Interviewer: The surface our minibinder covers on gamma-glutamylcyclotransferase from Bdelloidea includes an exposed strand, a largely hydrophobic helix and the loop beyond it.

The target: MNTFNYFGYASNLKESLLEERIGNDHPISVNIGRLNDYQFRFNHKQIDGYGRANIVPMKGSYVNGLVYVINEKHKDYLLKTEPGYKIIEVNIELDCDHSIIQAMTFIDETNIQQDFLPSNEYLQTIINGAKDHHFSKDYIDYIISIANNEQGRRSVINLSEAHNIFFYCGLLLKYEAKYESSFY

The starting binder: MKPKLYITFKPDYEKGTVKVKAEFYDEKGNLESEDSKILNEEQKEKIRELFGYIPNETFEVLLD

A model of the two together, with the target as the first chain:
Amino acid sequence: MNTFNYFGYASNLKESLLEERIGNDHPISVNIGRLNDYQFRFNHKQIDGYGRANIVPMKGSYVNGLVYVINEKHKDYLLKTEPGYKIIEVNIELDCDHSIIQAMTFIDETNIQQDFLPSNEYLQTIINGAKDHHFSKDYIDYIISIANNEQGRRSVINLSEAHNIFFYCGLLLKYEAKYESSFY
Amino acid sequence: MKPKLYITFKPDYEKGTVKVKAEFYDEKGNLESEDSKILNEEQKEKIRELFGYIPNETFEVLLD
């Protein structure tokens, strides 16, 4: 039986979705792995303007994902699900034994510096897949922050949330005395 | 011009640390006060509970 290794780092972190994308079958095996010297981004722009996941070379960064071992007969099905990406071979460090294996993955090699907001459904699929495999809270925070990073400073919070932040973090700022009596 | 209050979170994902900074600008646009901290793990969890993740952005606080 001929097989190939596939590194999924985005919506294919949900195993049920991967299974659909290989013809409603199961991968032979699934292992957690890390792609070193790449960075996760949402810089692959769909025609509708939403961002899709991508990886870009970045020394010192890494991308967590899953290595699927898949029957070669499913390769064409999988390839059809990722229009607009190229295929590259990458070296993946497996979490279980730190061995290095070669896997194919999808990449958009355009040099777009900006991230685009992913749809809520797409982002949630990635996050749920990451949670299913117990990716670290810091890694999941990072993915969400990239999704929300459309010039970061545009977000707003209410005063109640700000007071909670000051309390939790031990921040001390004099404005509280000036403005609490005039707020409503 | 209205006074402005900003809160910035800046995580370092390699170190697992988070810096938080608050900046208050008066009615004339001058920075009147600021403070910052590096969060410990308990504080990180409180912020994660509040937002659902650790932000990496600047928030503007709505002053009524």
């Amino acid at each position: 039986m001929n097989t190939f290794n596939y590194f999924g780092y985005a919506s294919n972190l949900k195993e049920s979705l991967l299974e659909e994308r290989i013809g409603n079958d199961h991968p032979i095996s699934v292992n957690i792995g890390r792609l070193n010297d790449y960075q996760f981004r949402f810089n692959h722009k769909q025609i509708d303007g939403y961002g899709r996941a991508n990886i870009v070379p970045m020394k010192g960064s890494y991308v967590n994902g899953l290595v699927y071992v898949i029957n070669e007969k499913h390769k064409d099905y999988l390839l059809k699900t990722e229009p607009g990406y190229k295929i590259i071979e990458v070296n993946i460090e497996l979490d279980c034994d730190h061995s290095i294996i070669q896997a194919m993955t999808f990449i958009d090699e355009t040099n777009i510096q900006q991230d685009f907001l992913p749809s809520n459904e797409y982002l949630q699929t990635i996050i749920n897949g990451a949670k299913d495999h117990h990716f670290s809270k810091d890694y999941i925070d990072y993915i969400i922050s990239i999704a929300n990073n459309e010039q970061g400073r545009r977000s707003v919070i209410n005063l109640s949330e700000a007071h909670n932040i000051f309390f939790y973090c031990g921040l001390l700022l004099k404005y509280e005395a000036k403005y609490e009596s005039s707020f409503y | 011009m209205k006074p402005k209050l900003y809160i910035t979170f800046k995580p370092d994902y390699e170190k697992g640390t988070v810096k938080v900074k608050a900046e208050f600008y008066d009615e004339k646009g001058n920075l009147e006060s600021e403070d910052s901290k590096i969060l410990n793990e308990e504080q990180k969890e409180k912020i994660r509970e509040l937002f659902g993740y650790i932000p990496n952005e600047t928030f503007e606080v709505l002053l009524d």

How do they meet?

Designer: Binder Leu5, Ile7, Phe9 and Val20 cover target Ile165, Phe166 and Cys169, while the binder's last strand pairs with target Ser155 to Ile157. All structures and outcomes here come from computed predictions, not affinity measurements. Replacements are always in the binder, and the partners they touch are the target's.

Interviewer: What happens with Glu32Met, Ile47Met, Glu57Lys and Glu60Lys?

Designer: Glu32 forms a salt bridge with Lys178, Ile47 touches Ile165 and Cys169, Glu57 hydrogen-bonds to Ser155, and Glu60 pairs with the target strand. Predicted binding is essentially unchanged, so the starting design remains our baseline. The salt bridge goes, Met47 keeps its partners, and Lys57 bonds to the Arg153 and Arg154 backbone. Lys60 still pairs, presumably because that requires only backbone atoms.

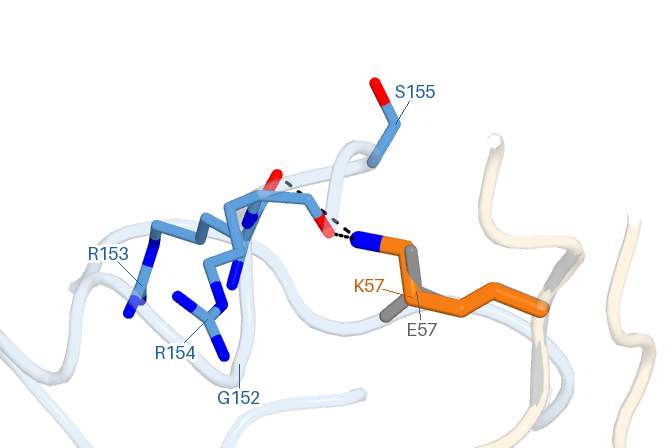
Glu57Lys, with the old side chain gray, the new one orange, and target Gly152 to Ser155 blue. In every panel, a dashed line is a polar contact in that particular model; a bond that most other predictions lack is treated as absent in the text.

Interviewer: And Glu14Leu, Ala22Trp, Glu27Phe and Tyr53Phe?

Designer: Both glutamates make little contact, Ala22 faces Phe166 and Leu173, and Tyr53 hydrogen-bonds to Asn148. This mutant is expected to reduce affinity. It has no reliable placement, perhaps because tryptophan crowds a space suited to alanine.

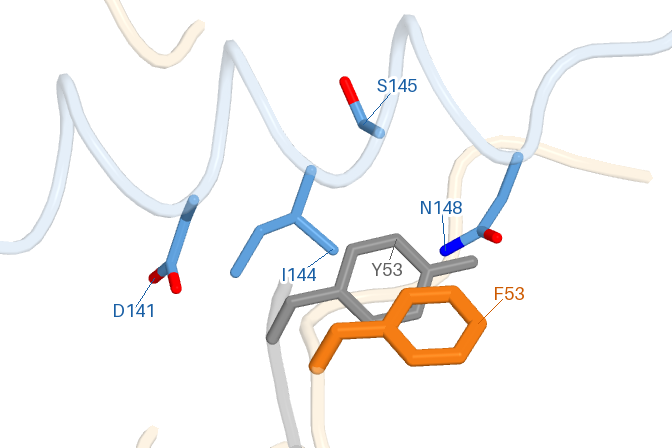
Tyr53Phe with target Asp141, Ile144, Ser145 and Asn148.

Interviewer: What about Phe24Leu, Ile54Gly and Leu62Pro?

Designer: Phe24 meets Leu173, Tyr175 and Tyr179, Ile54 touches Asp141, and Leu62 pairs with the Ile157 backbone. Predicted binding is reduced. The binder shifts, and these positions lose Leu173, Asp141 and Ile157, respectively. Proline lacks an amide hydrogen, which probably explains the broken pairing.

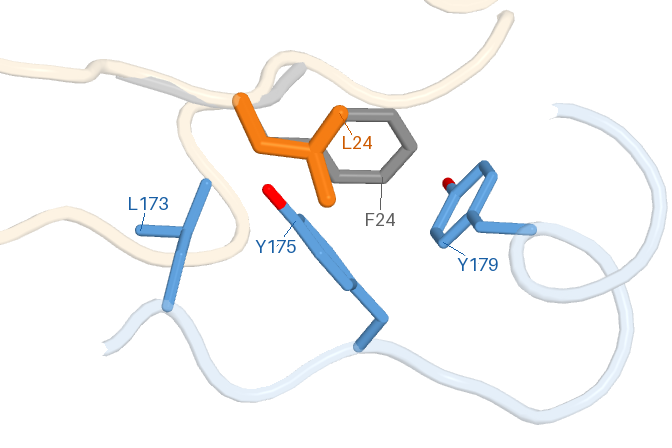
Phe24Leu with target Leu173, Tyr175 and Tyr179.

Interviewer: How do Tyr13Trp, Glu14Asp, Arg48Met and Glu60Lys fare?

Designer: Tyr13 bonds to Ser145, Glu14 is peripheral, Arg48 forms salt bridges with Asp138 and Asp141, and Glu60 pairs with the strand. The result is a predicted loss. Pairing survives, but Trp13 and Met48 find no lasting partners, a plausible cause.

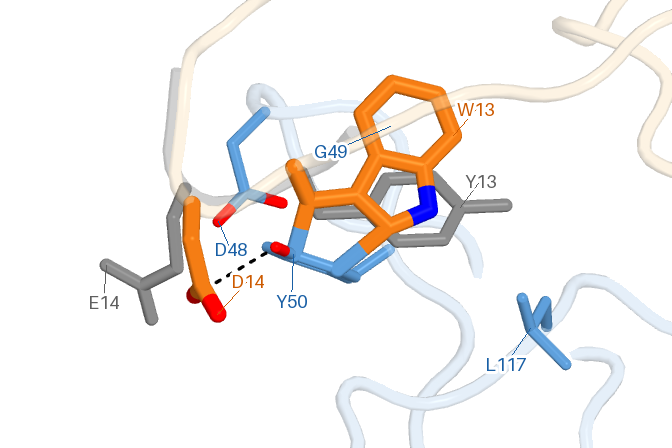
Tyr13Trp and Glu14Asp with target Asp48, Gly49, Tyr50 and Leu117.

Interviewer: And Glu32Ile, Asp35Gln, Asn40Thr and Tyr53Pro?

Designer: Glu32 pairs with Lys178, Asp35 meets Leu171 and Leu172, Asn40 is free, and loop residue Tyr53 lies against Asp141, Ile144 and Ser145. There is a large predicted gain, and this mutant becomes the baseline. The binder shifts, setting Pro53 against Lys45, Gly49, Tyr50 and Phe116, Pro11 against Leu117, and Tyr13 against Pro118. Gln35 adds a bond to the Leu173 backbone, while Ile32 and Thr40 lack steady partners. Compact, rigid proline may favor the new seating, though its contribution isn't isolated.

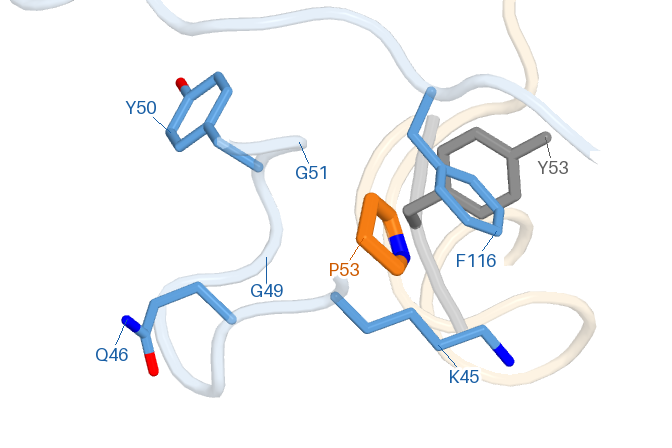
Tyr53Pro with target Lys45, Gly49, Tyr50 and Phe116.

Interviewer: What follows from Leu5His, Lys10Asn, Ser33Trp and Arg48Val?

Designer: Leu5 touches Phe166, Lys10 and Ser33 bond to the backbones of Asn148 and Lys174, and Arg48 grazes Gly49 and Tyr50. Predicted binding is sharply reduced, with no dependable complex. Polar histidine may suit Phe166 poorly, and tryptophan may crowd the target loop.

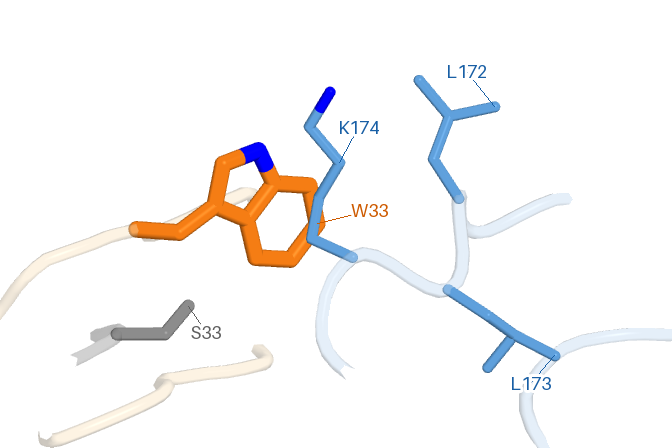
Ser33Trp with target Leu172, Leu173 and Lys174.

Interviewer: What about Pro11Ala, Phe51Tyr and Asn56His?

Designer: Pro11 touches Leu117 and Asn148, Phe51 touches Ile165, and Asn56 bonds to the backbones of Asp115, Ile146 and Ala147. This combination is predicted to weaken binding greatly. Most contacts persist, but Ala11 loses Asn148 and His56 loses the Ile146 bond. A ring may fit worse than asparagine's small amide, although the contacts hardly explain so large a drop.

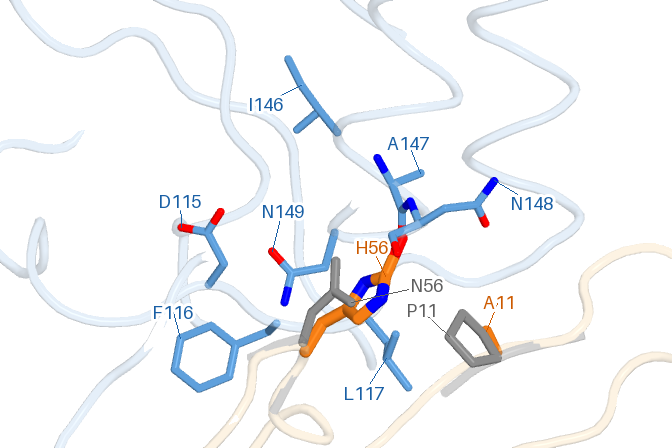
Asn56His and Pro11Ala with target Asp115 to Leu117 and Ile146 to Asn149.

Interviewer: And Pro11Lys, Asn56Gln and Leu62Lys?

Designer: Pro11 and Asn56 both lie against Leu117, and Leu62 against Val156. By the model, this mutant is far less likely to bind. Its placement is uncertain; the lysines put charge beside hydrophobic partners, and glutamine may be too long for asparagine's hydrogen bonds.

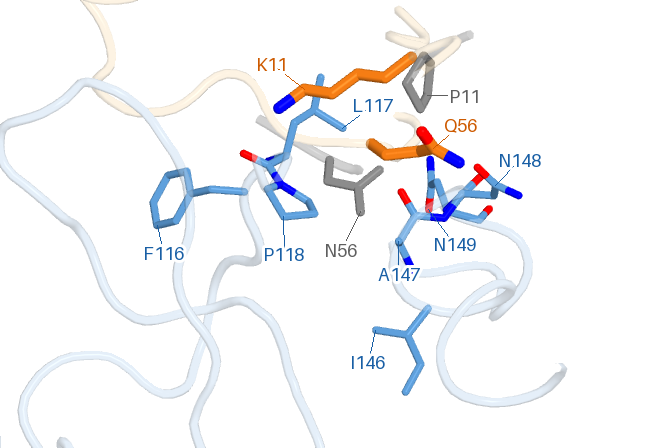
Asn56Gln and Pro11Lys with target Phe116 to Pro118 and Ile146 to Asn149.

Interviewer: How about Tyr13Glu, Phe24Leu, Ser33Lys and Pro53Phe?

Designer: Tyr13 rests on Pro118 and Leu123, Phe24 on Tyr175, Ser33 on Leu173, and Pro53 on Tyr50 and Phe116. The predicted loss is large, and no convincing arrangement emerges. Charge at position 13 or bulk at 53 could be responsible.

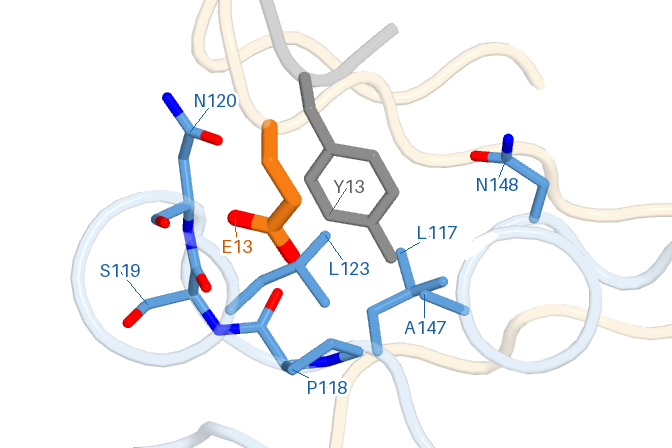
Tyr13Glu with target Pro118, Asn120, Leu123 and Ala147.

Interviewer: What do Pro11Lys, Gln35Asn, Lys37Val and Pro53Tyr do?

Designer: Pro11 touches Leu117, Gln35 and Lys37 touch Leu171, and Pro53 sits by Phe116. These replacements are expected to reduce affinity substantially. The Leu171 contacts remain, but the binder moves, Lys11 leaves Leu117, and Tyr53 returns to Ser145. That suggests the site by Phe116 cannot accommodate a large ring.

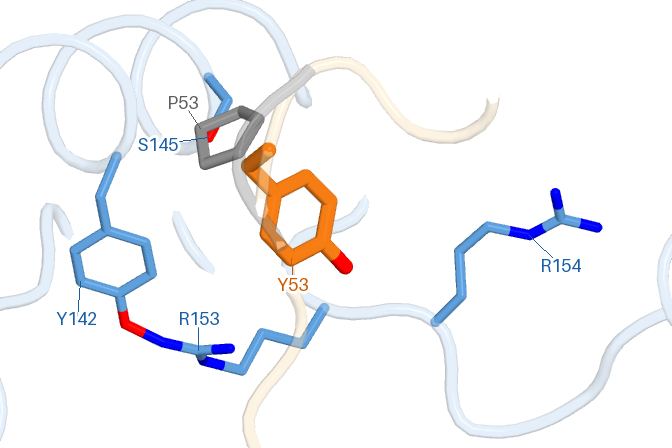
Pro53Tyr with target Tyr142, Ser145, Arg153 and Arg154.

Interviewer: And Phe9Val, Lys10Gly, Ala22Val and Phe24Tyr?

Designer: These strand residues contact Ile165, Asn148, Phe166 and Tyr175, respectively. Predicted binding falls steeply. Without a trustworthy complex, I can only infer that glycine loosens the sheet or that the resized side chains fit badly.

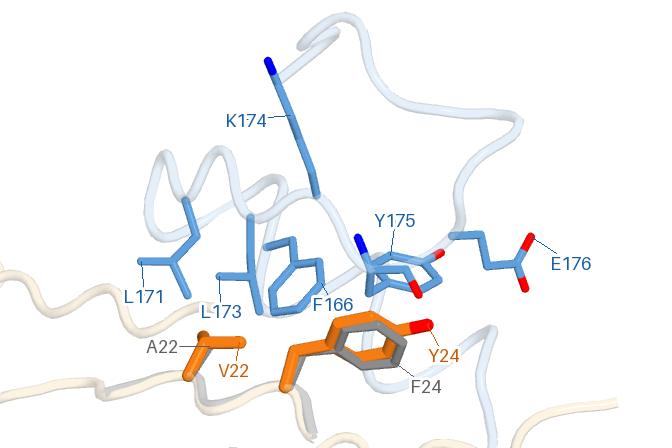
Phe24Tyr and Ala22Val with target Phe166, Leu171, Leu173 and Tyr175.

Interviewer: What of Glu23Asp, Phe24Ile, Phe51Asn and Glu57Met?

Designer: Glu23 brushes Leu173, Phe24 meets Tyr175, Phe51 covers Ile165, and Glu57 bonds to Asp115 and Ser155. The model makes this mutant much less likely to bind. The binder shifts, and although Ile24 gains neighbors, Asn51 loses Ile165 and Met57 makes neither hydrogen bond. Both losses plausibly contribute.

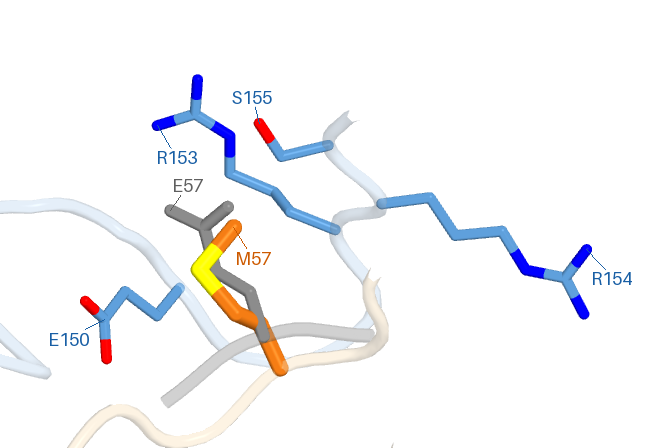
Glu57Met with target Glu150, Arg153, Arg154 and Ser155.

Interviewer: How do Glu34Asp, Lys37Met, Ile54Arg and Glu57Tyr fare?

Designer: Glu34 skims Leu173, Lys37 touches Leu171, Ile54 pairs with Leu117, and Glu57 links Asp115 and Ser155. A large predicted loss follows, with no settled placement. Arginine and tyrosine may be too bulky for this closely fitted binder loop.

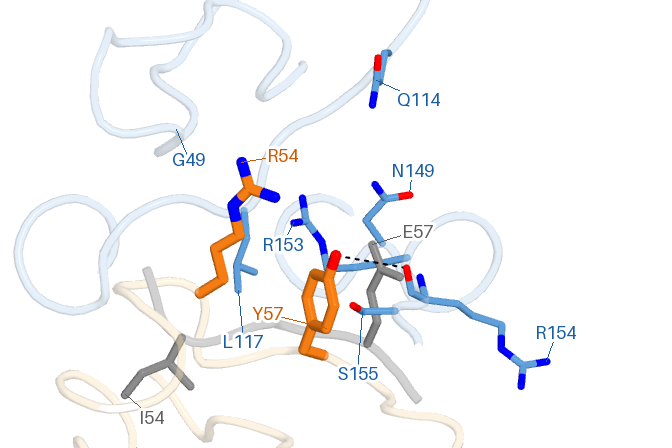
Glu57Tyr and Ile54Arg with target Gln114, Leu117, Arg153 and Ser155.

Interviewer: What about Tyr13Phe, Pro53Ala and Thr58Tyr?

Designer: Tyr13 lies against Pro118, Asn120 and Leu123 and bonds to Ala147, Pro53 sits by Tyr50 and Phe116, and Thr58 pairs with Arg153 and Ser155. This mutant is expected to enhance affinity and becomes the baseline. Phe13 gives up the hydrogen bond but keeps its neighbors and adds Asn148. Ala53 retains proline's partners, suggesting that smallness matters more than rigidity. Tyr58 keeps the pairing and may offer neighboring Arg154 a broader surface, but the contacts don't reveal which replacement helps.

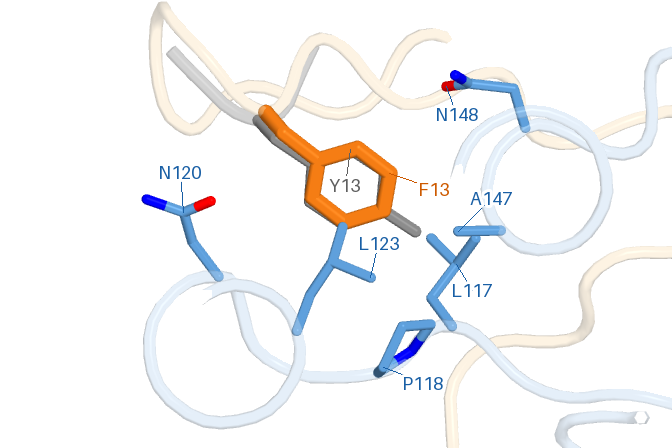
Tyr13Phe with target Pro118, Asn120, Leu123, Ala147 and Asn148.

Interviewer: And Glu60Leu, Val61Ile and Leu63Ile?

Designer: Glu60 pairs with the target strand, Val61 meets Ile157, Leu159 and Ala162, and Leu63 makes only glancing contact. Predicted binding is reduced. Leu60 adds Arg154 and Ile61 keeps its partners, but binder Glu57 and Phe59 lose Ser155, and Leu62 loses Val156. The strand perhaps sits less snugly.

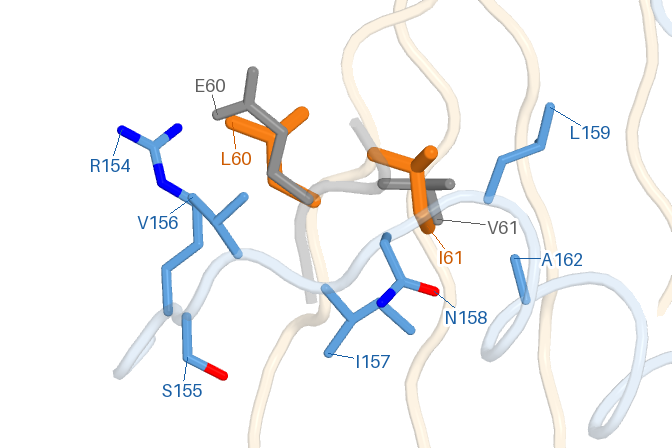
Val61Ile and Glu60Leu with target Arg154 to Leu159 and Ala162.

Interviewer: What happens with Ile47Ser, Phe51His, Tyr58Val and Leu63Thr?

Designer: Helix residues Ile47 and Phe51 cover Ile165, Tyr58 lies along Arg154, and Leu63 is peripheral. This set is predicted to weaken binding. Ser47 and His51 hydrogen-bond to Tyr168, Val58 stays paired, and Thr63 reaches Phe183. However, position 47 loses Ile165 and Cys169, and the polar bonds probably don't repay that hydrophobic burial.

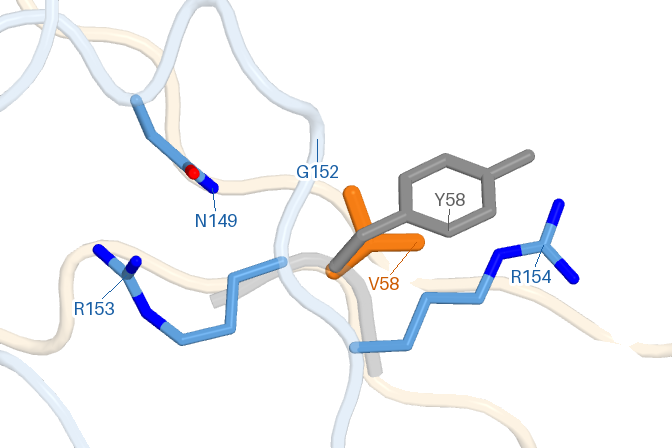
Tyr58Val with target Asn149, Gly152, Arg153 and Arg154.

Interviewer: Which design comes out best overall?

Designer: The one carrying Tyr13Phe, Glu32Ile, Asp35Gln, Asn40Thr, Tyr53Ala and Thr58Tyr. Its interface is confidently modelled, and its predicted binding is greatly improved over the start.

Its sequence: MKPKLYITFKPDFEKGTVKVKAEFYDEKGNLISEQSKILTEEQKEKIRELFGAIPNEYFEVLLD

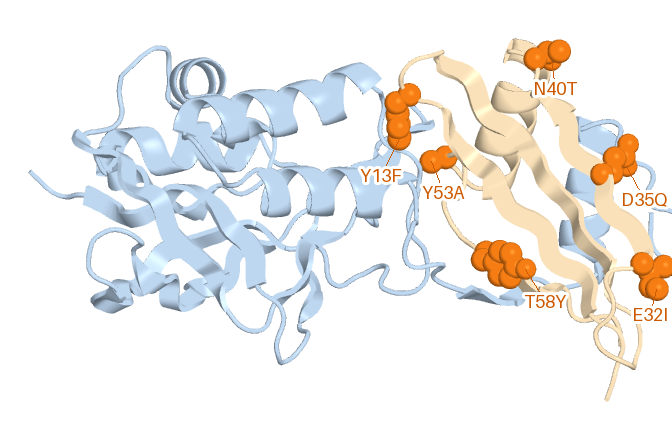
The whole final complex, with the target pale blue, the binder pale orange, and side chains that differ from the start as orange spheres.

Interviewer: So what does this target want from a binder?

Designer: The predictions favor a hydrophobic face, with binder Leu5, Ile7, Phe9, Ile47, Phe51 and a small Ala22 covering target Ile165 and Phe166, and Phe24 against target Tyr175. They also favor backbone pairing from binder positions 58, 60 and 62 to target Arg153, Ser155 and Ile157.

Around target Asp115 to Pro118, the preferred binder has alanine or proline at 53, an aromatic ring at 13, nonpolar Pro11 and Ile54, and hydrogen-bonding Asn56 and Glu57.

Because replacements come in groups, each preference is an inference. Still, the predictions argue against bulk at binder positions 22 and 53, charge at 11 and 13, polar residues in the hydrophobic face, and proline where the backbone must donate a hydrogen bond.